# Reading an antibody interface on a DUF86 protein, mutant by mutant

The target is a DUF86 domain-containing protein from an Actinomycetes bacterium, possibly a single domain of it: MAEERLILDYLQDILDAMAKARAFLGNMDRREFEQDERTSYAVIRALEVAGEAARHIPEEIVKRYPKIPWSDMIGMRNVLIHDYIEVDLEAVWLTVKDDLPEAEEEIKRTIEELSDD

The starting binder is an antibody Fv: VH: DVQLQESGPSLVKPSQTLSLTCSVTGDSVSSSRWSWIRKFPGNRLEYMGFVNKKGETAYNPSLKSRISITRDTSKNQYYLDLNSVTTEDTATYYCANTKKNYWGQGTLVTVSA VL: DIVLTQSPATLSVTPGNSVSLSCRASQSVYKLLHWYQQKSHESPRLLIKYISRSVSGIPSRFSGSGSGTDFTLSINSVETEDFGMYFCQQSSLFPHTFGGGTKLEIK

Predicted complex (target, then binder):
């Protein structure tokens, strides 16, 4: 009950952060994104938040929902915090454009399933 | 088309400074990150360091007190200085932009008495 | 530093056969793992970026896969022009590092 409520809060934090990353990027192409420092900082911060929240998900839930890319979210956060001087903005852009839409759908499904319990 | 060309001495004596120039045509030295990478005998590659578009540098810790990377935006060149060389610094030296996948042809520098 | 361990050190193959080259990282490199080919007296040539992303001008017989710490370069139907050295390279943590290489040679 209380533990499940905390898990749902972390899942919602992940979902919100992913939605923010996509919204901040908008329709920018890769070249525009790499040249827009304000937007890239905002997207990077959103991805860090998503990965930090993912670190709090219990292993039981991680194993139960293997379609969610838990290790990739945590890995992206770790790369972003360690490589502050020259963040790979192409990798960031690719993550938002190619990986987040599917991950967002899986997180939504997981929240619905756990909420029905 | 973008071309990178290394130039400098092919022979340097121990304890001297190895100085190389990378001339860039078709792109601007000030618009991207530019690197030096070397390949030792035996096919081991080492990332030496870079200078980015803001002029900030980062160096491999194995080289930190010996290496300097600088640039001249008016000549569209960037440079490697490696101080106090030994025979272990004998290698083929490449200038490169790994983000854009540009590589020079490489220049062999031999360190020998 | 992140250590990249490539195996095998040498791989002998008959042209027309397929091969897989392994790269293992000492810690997670996320998706920041790239593959290069280098032939004698040539500059490194980027084959695959970000684990599996194609590079313009590279034949489709080259493909990459893997995640986290364990990565594979696959060459489907090796051609005689493919013989040479292959390196993996990580860009997740400075200094960026290269693997020790795999030599692909004719059997």
């Amino acid at each position: 009950m209380a533990e499940e409520r905390l898990i749902l809060d972390y899942l919602q934090d992940i979902l919100d952060a992913m939605a923010k990353a996509r919204a901040f990027l908008g329709n920018m192409d890769r070249r525009e994104f790499e040249q827009d420092e304000r937007t890239s900082y905002a997207v990077i911060r959103a991805l860090e938040v998503a990965g930090e929240a993912a670190r709090h998900i219990p292993e039981e839930i991680v194993k139960r929902y293997p379609k969610i890319p838990w290790s990739d979210m945590i890995g992206m956060r770790n790369v972003l915090i360690h490589d502050y001087i020259e963040v790979d903005l192409e990798a960031v852009w690719l993550t938002v454009k190619d990986d987040l839409p599917e991950a967002e759908e899986e997180i939504k499904r997981t929240i619905e399933e756990l909420s029905d319990d | 088309d973008v071309q990178l060309q290394e130039s400098g001495p092919s022979l340097v004596k121990p304890s001297q400074t190895l100085s190389l120039t990378c001339s860039v045509t078709g792109d601007s030295v000030s618009s991207s990150r530019w690197s030096w990478i070397r390949k030792f005998p035996g096919n081991r590659l080492e990332y030496m360091g870079f200078v980015n578009k803001k002029g900030e540098t980062a160096y491999n810790p194995s080289l930190k007190s010996r290496i300097s990377i600088t640039r001249d935006t008016s000549k569209n060149q960037y440079y490697l200085d490696l101080n106090s060389v030994t025979t272990e610094d004998t290698a083929t030296y490449y200038c490169a932009n790994t983000k854009k996948n540009y590589w020079g042809q490489g220049t062999l520098v031999t360190v020998s008495a | 530093d992140i250590v990249l361990t490539q195996s095998p050190a040498t791989l002998s193959v008959t042209p027309g056969n397929s091969v897989s080259l392994s790269c293992r990282a000492s810690q997670s490199v996320y998706k920041l793992l790239h593959w290069y080919q280098q032939k004698s007296h040539e500059s490194p040539r980027l084959l695959i970026k970000y684990i599996s992303r194609s590079v313009s001008g590279i034949p489709s017989r080259f493909s990459g896969s893997g995640s986290g710490t364990d990565f594979t370069l696959s060459i489907n139907s090796v051609e005689t022009e493919d013989f040479g050295m292959y390196f993996c390279q990580q860009s997740s943590l400075f200094p960026h590092t290269f693997g020790g290489g795999t030599k692909l040679e004719i059997k």

Antibody residues carry H: for the heavy chain or L: for the light chain, and target residues have no prefix. Numbering runs sequentially along each chain.

The site is a loop, D83 to D88, with helical surface on either side. It is rich in acidic residues, interspersed with nonpolar ones such as M76, V79 and L94. Initially, the heavy chain meets the loop at E86 and D88, while the light chain spans the helices.

Every structure and effect on binding here is a model's prediction, and none has been measured. Each mutant is compared with the parent sequence, meaning the top-ranked design at that point.

## The light chain across the helices

The first mutant combines L:Y30L, L:L32K, L:R53L and L:S91N. In the parent sequence, L:Y30 rests against D72 and M76 and hydrogen-bonds to T95, while L:L32 covers V79. L:R53 lies on L94 and pairs with D98, and L:S91 grazes D88.

Computed binding goes down sharply. The model cannot place this antibody with confidence, so there are no new contacts to interpret, and no single mutation can be blamed.

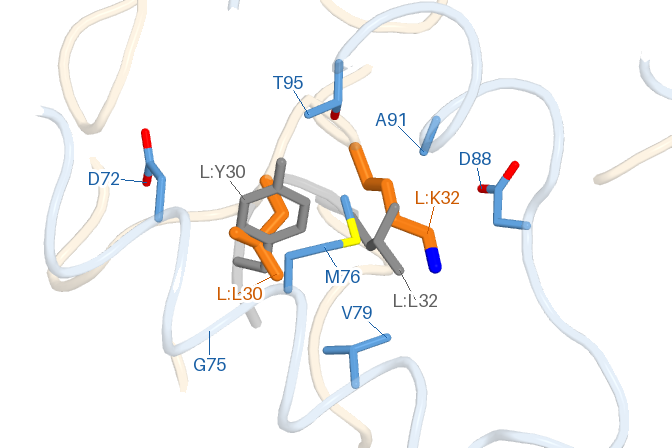
L:Y30L and L:L32K near D72, M76, V79 and T95, with old side chains in gray, new ones in orange and target residues in blue. The close-ups each come from a single predicted structure, whose polar contacts are dashed; a bond that most other predictions lack is treated as absent in the text.

Next come H:K99R, L:Y30Q, L:R53T and L:S92A. H:K99, in CDR-H3, forms a salt bridge with D88, and L:S92 brushes V79 and D83. The other two mutations again replace the tyrosine at D72 and the arginine at D98.

Predicted binding is essentially unchanged, and the parent sequence stays. The antibody settles a little differently, with H:R99 engaging E86 and L:Q30 lying along D72, G75 and M76. The bonds to T95 and D98 disappear, while L:S28 gains one to D72. Gains and losses may simply cancel.

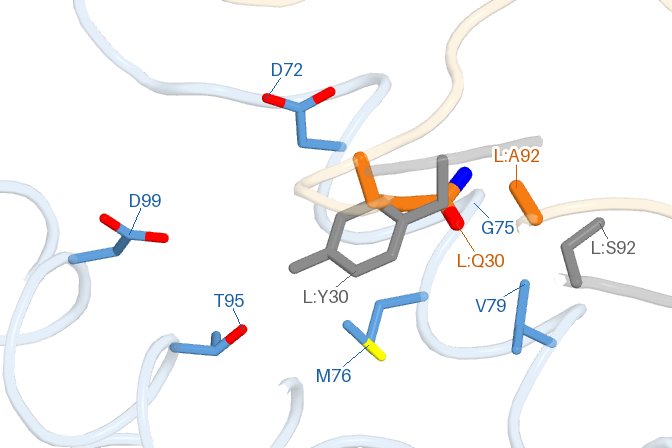
L:Y30Q and L:S92A, shown with D72, G75, M76, V79 and T95.

L:L32K now appears alone, putting a positive charge in place of the CDR-L1 leucine that covers V79.

This mutant is predicted to bind much worse. The lysine finds a salt bridge with D88 but gives up V79. The likely lesson is that an ion pair does not repay the loss of nonpolar contact here, especially since taking a charge out of water is costly.

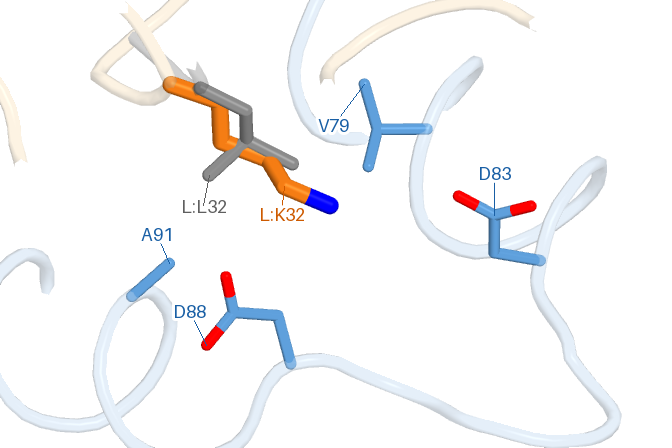
L:L32K among V79, D83, D88 and A91.

## Both chains around the acidic loop

H:R33Q, H:N52Y, L:K31D and L:Y50F arrive together. H:R33 leans on E86, H:N52 skims I85, and L:K31 pairs with D99. L:Y50, in CDR-L2, hydrogen-bonds to D88 and E90 and also lies against A91 and L94.

The mutant comes out far behind in the prediction, with no reliable placement on the target. An aspartate facing D99 could be repelled, and phenylalanine lacks tyrosine's hydrogen-bonding hydroxyl, but neither explanation is tested separately.

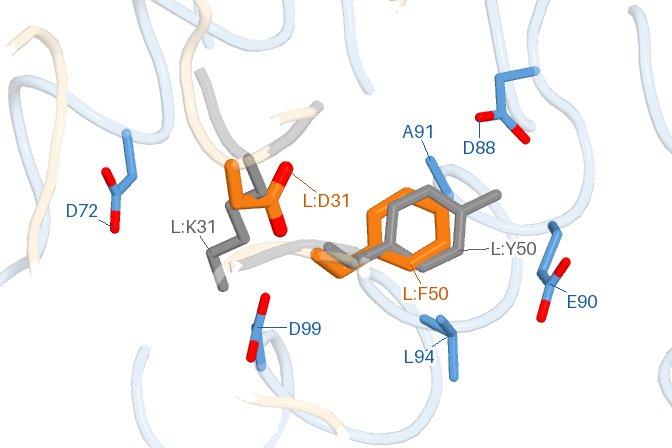
L:Y50F and L:K31D near D88, E90, L94 and D99, with the mutant overlaid on the parent sequence's pose.

H:R33E reverses the charge beside E86. It is paired with L:Y30H, a smaller ring for the tyrosine that touches D72, M76 and T95.

Predicted binding is reduced. H:E33 puts its negative charge close to that of E86, and L:H30 touches only G75. Repulsion and lost helix contact are both plausible causes.

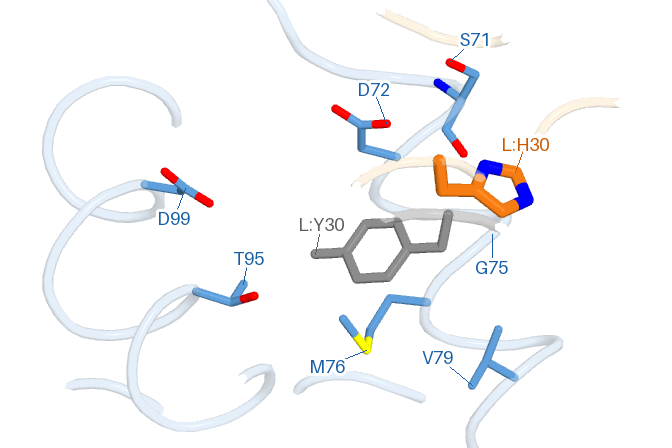
L:Y30H beside D72, G75, M76 and T95.

Another mutant carries H:R33K, H:F50Y, L:S91H and L:S92G. Both heavy-chain residues sit against E86. The serines, in CDR-L3, have only glancing contact: L:S91 with D88, and L:S92 with V79 and D83.

Computed binding holds about level, so these mutations are not kept. H:K33 and H:Y50 still lie against E86, as expected of conservative swaps. L:H91 adds a hydrogen bond to D88 and L:L93 reaches H82, with no evident net benefit.

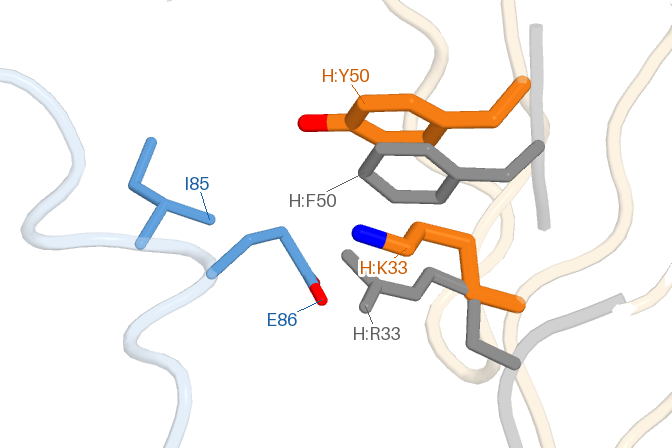
H:F50Y and H:R33K next to I85 and E86.

L:Y50N changes just the tyrosine that spans D88, E90, A91 and L94.

Predicted binding falls steeply. Asparagine keeps only a faint contact with L94. It can form hydrogen bonds, but it apparently lacks the reach to make them here, and it has no ring to cover the helix.

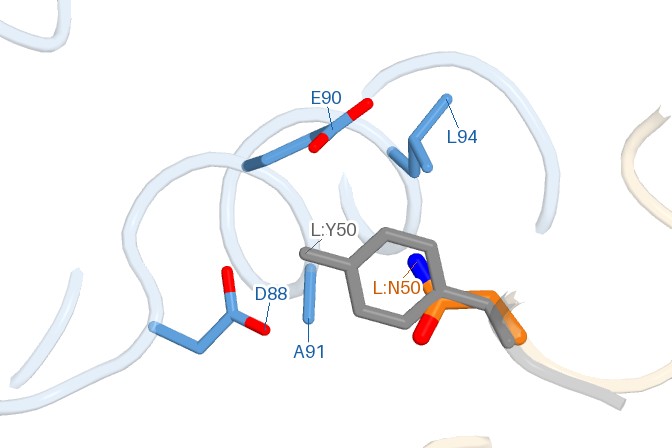
L:Y50N facing D88, E90, A91 and L94.

H:R33S trims the long CDR-H1 arginine that leans on E86 down to a small polar residue.

The mutant is predicted to bind better and becomes the parent sequence. Serine itself hardly contacts E86, but its neighbors do more: H:N52 hydrogen-bonds to the I85 backbone, and H:K99 forms a salt bridge with E86. The arginine was probably crowding the loop, despite its complementary charge.

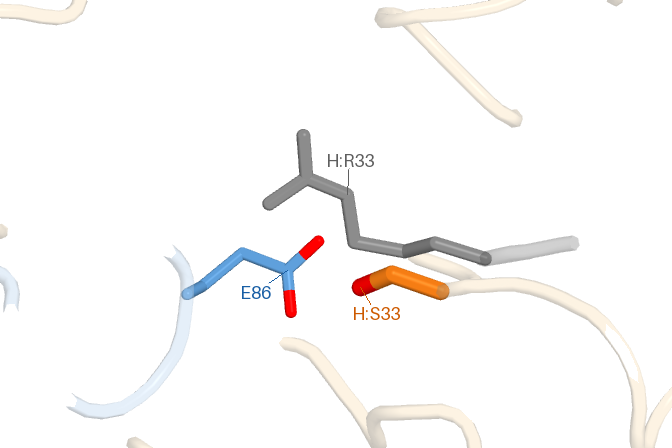
H:R33S beside E86.

## CDR-H3, CDR-L3 and the edges of the site

On that background come H:K99R, L:Y30I, L:R53I and L:F94R. H:K99 now holds E86 and the V87 backbone, and L:Y30 touches D72, G75, M76 and T95. L:R53 still meets L94 and D98, while L:F94 just reaches D83.

Computed binding goes up, and all four mutations are carried forward. L:R94 makes a salt bridge with D83. H:R99 pairs with D88 and hydrogen-bonds to the E86 backbone, and H:S33 gains a hydrogen bond to E86. L:I30 sits against D72 and G75, and L:I53 against L94. Arginines on the acidic loop and nonpolar side chains on the helices make chemical sense, though the credit belongs to the set.

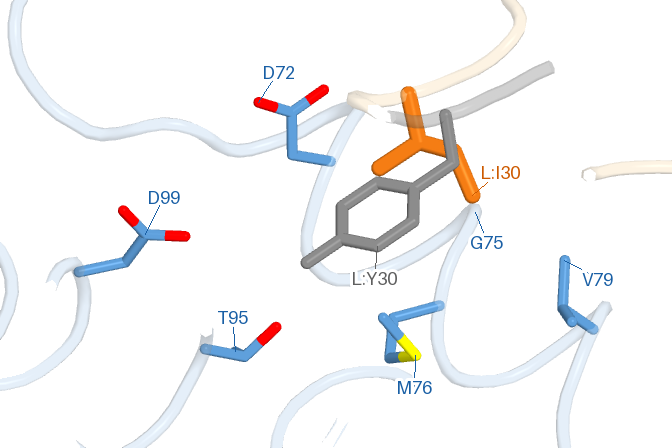
L:Y30I with D72, G75, M76 and T95.

H:A58K and L:S92A lie at the margins. H:A58 has no consistent contact with the target, and L:S92 only grazes V79.

Predicted binding is improved, and both join the parent sequence. H:K58 brushes H82 and I85, L:A92 remains lightly in touch with V79, and L:K31 gains a hydrogen bond to T95. These small changes do not clearly explain the result, although extra positive charge may suit so acidic a surface.

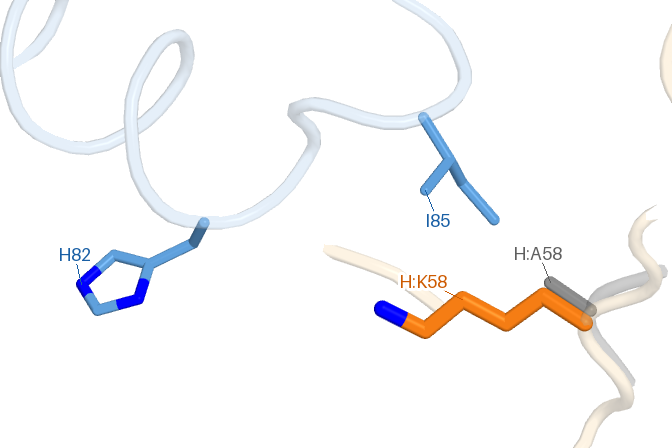
H:A58K near H82 and I85.

## The heavy chain at I85 and E86

H:S33R puts the original arginine back in place of the serine that hydrogen-bonds to E86.

This mutant is predicted to bind far worse. The arginine forms salt bridges with D83 and E86, but H:F50 loses its contact with I85 and E86, and H:N52 loses its bond to the I85 backbone. As with H:R33S, room for the loop seems to matter more than charge at this position.

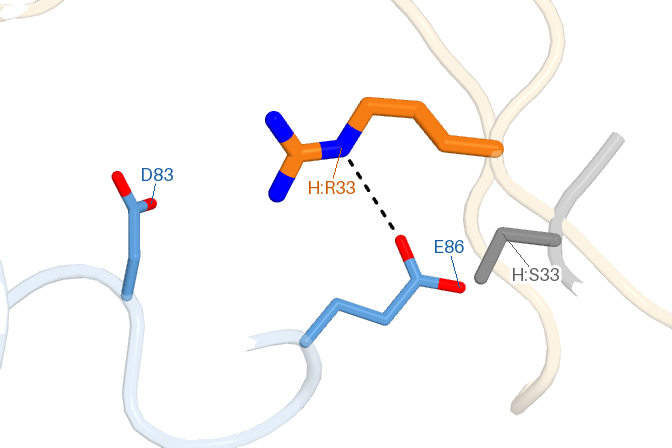
H:S33R with D83 and E86.

H:F50I and L:R94Y replace the ring lying against I85 and E86 and the arginine paired with D83.

The pair comes out behind in the prediction. H:I50 keeps E86 but not I85, which H:N52 and H:K58 now lean on, and L:Y94 scarcely reaches D83. Hydrogen bonds from H:S33 and H:R99 to E86 also vanish, as does that from L:K31 to T95. A looser hold on the loop is the likely cause, and either mutation could contribute.

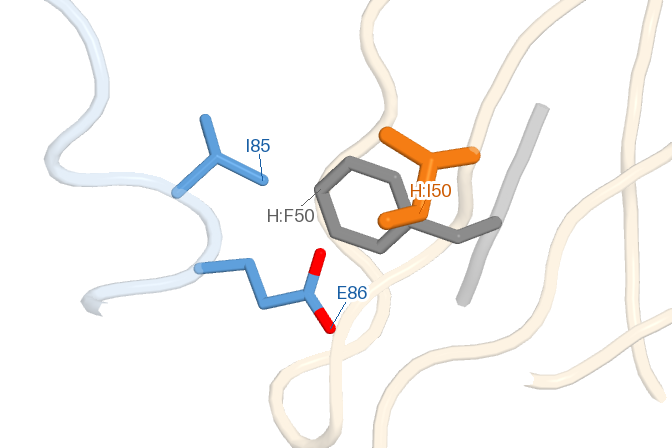
H:F50I against I85 and E86.

## CDR-L1 at D72 and G75

L:I30N swaps the isoleucine resting on D72 and G75 for a polar residue of similar size.

Computed binding goes down. Asparagine hydrogen-bonds to the D72 backbone but leaves G75, and L:K31 loses its bond to T95. Glycine leaves a bare patch on a helix, which isoleucine probably covers better than a short polar side chain does.

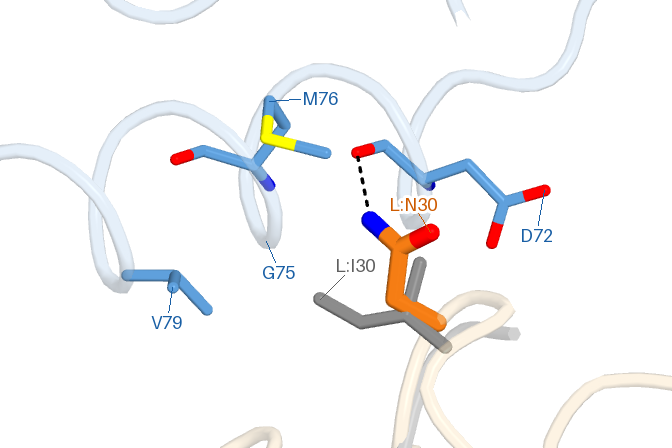
L:I30N near D72, G75, M76 and V79.

H:R99K, L:I30Y, L:A92S and L:R94F restore four starting residues. They replace the arginine holding E86 and D88, the isoleucine on D72 and G75, the alanine near V79 and the arginine paired with D83.

Predicted binding is reduced. L:Y30 recovers M76 and T95, and H:K58 takes up a salt bridge with D83. However, H:K99 holds E86 without D88, L:F94 makes little contact, and L:K31 again loses its bond to T95. This supports the four newer residues as a group, without ranking them.

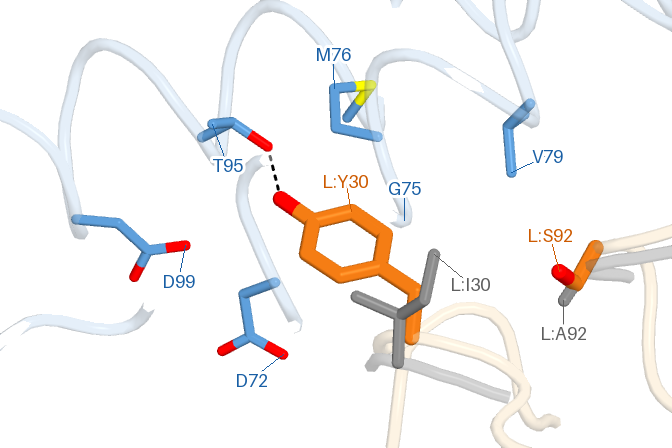
L:I30Y and L:A92S, shown with D72, G75, M76, V79 and T95.

## CDR-L2 and the surface from D88 to L94

H:R99M and L:Y50I make two residues at D88 nonpolar. H:R99 forms salt bridges with E86 and D88, while L:Y50 hydrogen-bonds to D88 and covers E90, A91 and L94.

Computed binding drops a long way. L:I50 retains the helix contacts but loses D88, and H:M99 only skims it. H:N52 also lets go of the I85 backbone. New contacts from L:S28 and L:I30 do not compensate, perhaps because the acidic loop has lost key polar partners.

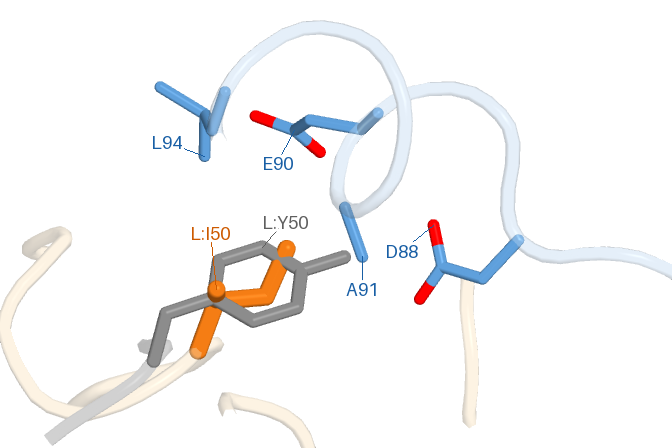
L:Y50I beside D88, E90, A91 and L94.

H:N52T and L:Y50Q change the asparagine bonded to the I85 backbone and that same tyrosine between D88 and L94.

This mutant, too, lands far behind in the prediction. L:Q50 keeps the hydrogen bond to D88 but loses E90, A91 and L94. H:T52 rests on E86 without the backbone bond, and H:F50 slips off I85. Isoleucine and glutamine each do only part of the tyrosine's job, which suggests that both ring and hydroxyl matter, though each comes with a second mutation.

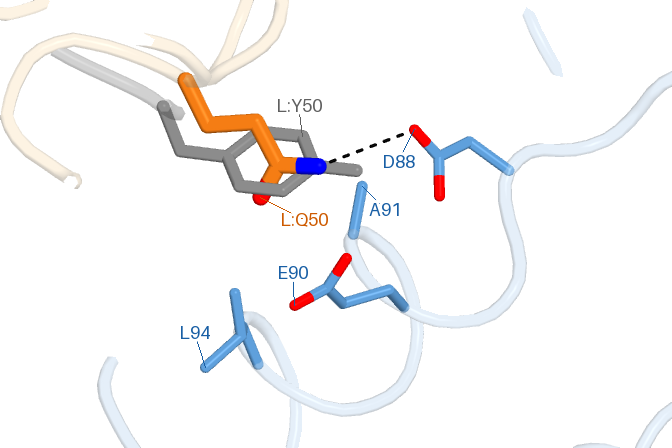
L:Y50Q with D88, E90, A91 and L94.

## What this target wants

The best design overall carries H:R33S, H:A58K, H:K99R, L:Y30I, L:R53I, L:S92A and L:F94R. It is predicted to bind far better than the starting antibody, with a confidently modelled interface.

Its sequence is: VH: DVQLQESGPSLVKPSQTLSLTCSVTGDSVSSSSWSWIRKFPGNRLEYMGFVNKKGETKYNPSLKSRISITRDTSKNQYYLDLNSVTTEDTATYYCANTRKNYWGQGTLVTVSA VL: DIVLTQSPATLSVTPGNSVSLSCRASQSVIKLLHWYQQKSHESPRLLIKYISISVSGIPSRFSGSGSGTDFTLSINSVETEDFGMYFCQQSALRPHTFGGGTKLEIK

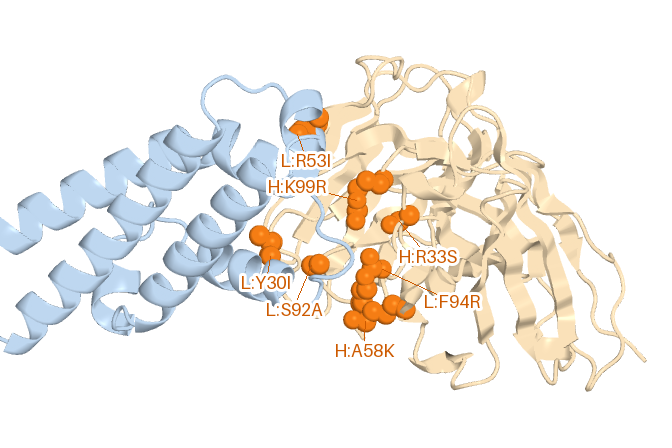
The final complex, with the target in pale blue, the antibody in pale orange and side chains that differ from the start as orange spheres.

On the acidic loop, the predictions favor well-placed positive charges: H:R99 for E86 and D88, and L:R94 for D83, although neither is tested alone. They also favor a small residue at H:33, where serine bonds to E86 and appears to leave room for H:F50 and H:N52 to hold I85.

On the helices, they favor tyrosine at L:50, spanning D88 to L94, and nonpolar side chains at L:32 for V79 and L:30 for D72 and G75. L:I53 on L94 fits that pattern with less direct evidence. L:K31 and L:K49 supply salt bridges to D99 and E90.

The predictions argue against shrinking L:Y50, placing asparagine at L:30 and, less certainly, facing the target's acids with more acids. They also warn against adding positive charge indiscriminately. Lysine at L:32 and arginine at H:33 both make salt bridges, yet both sharply lower computed binding, probably because they displace closer-fitting contacts.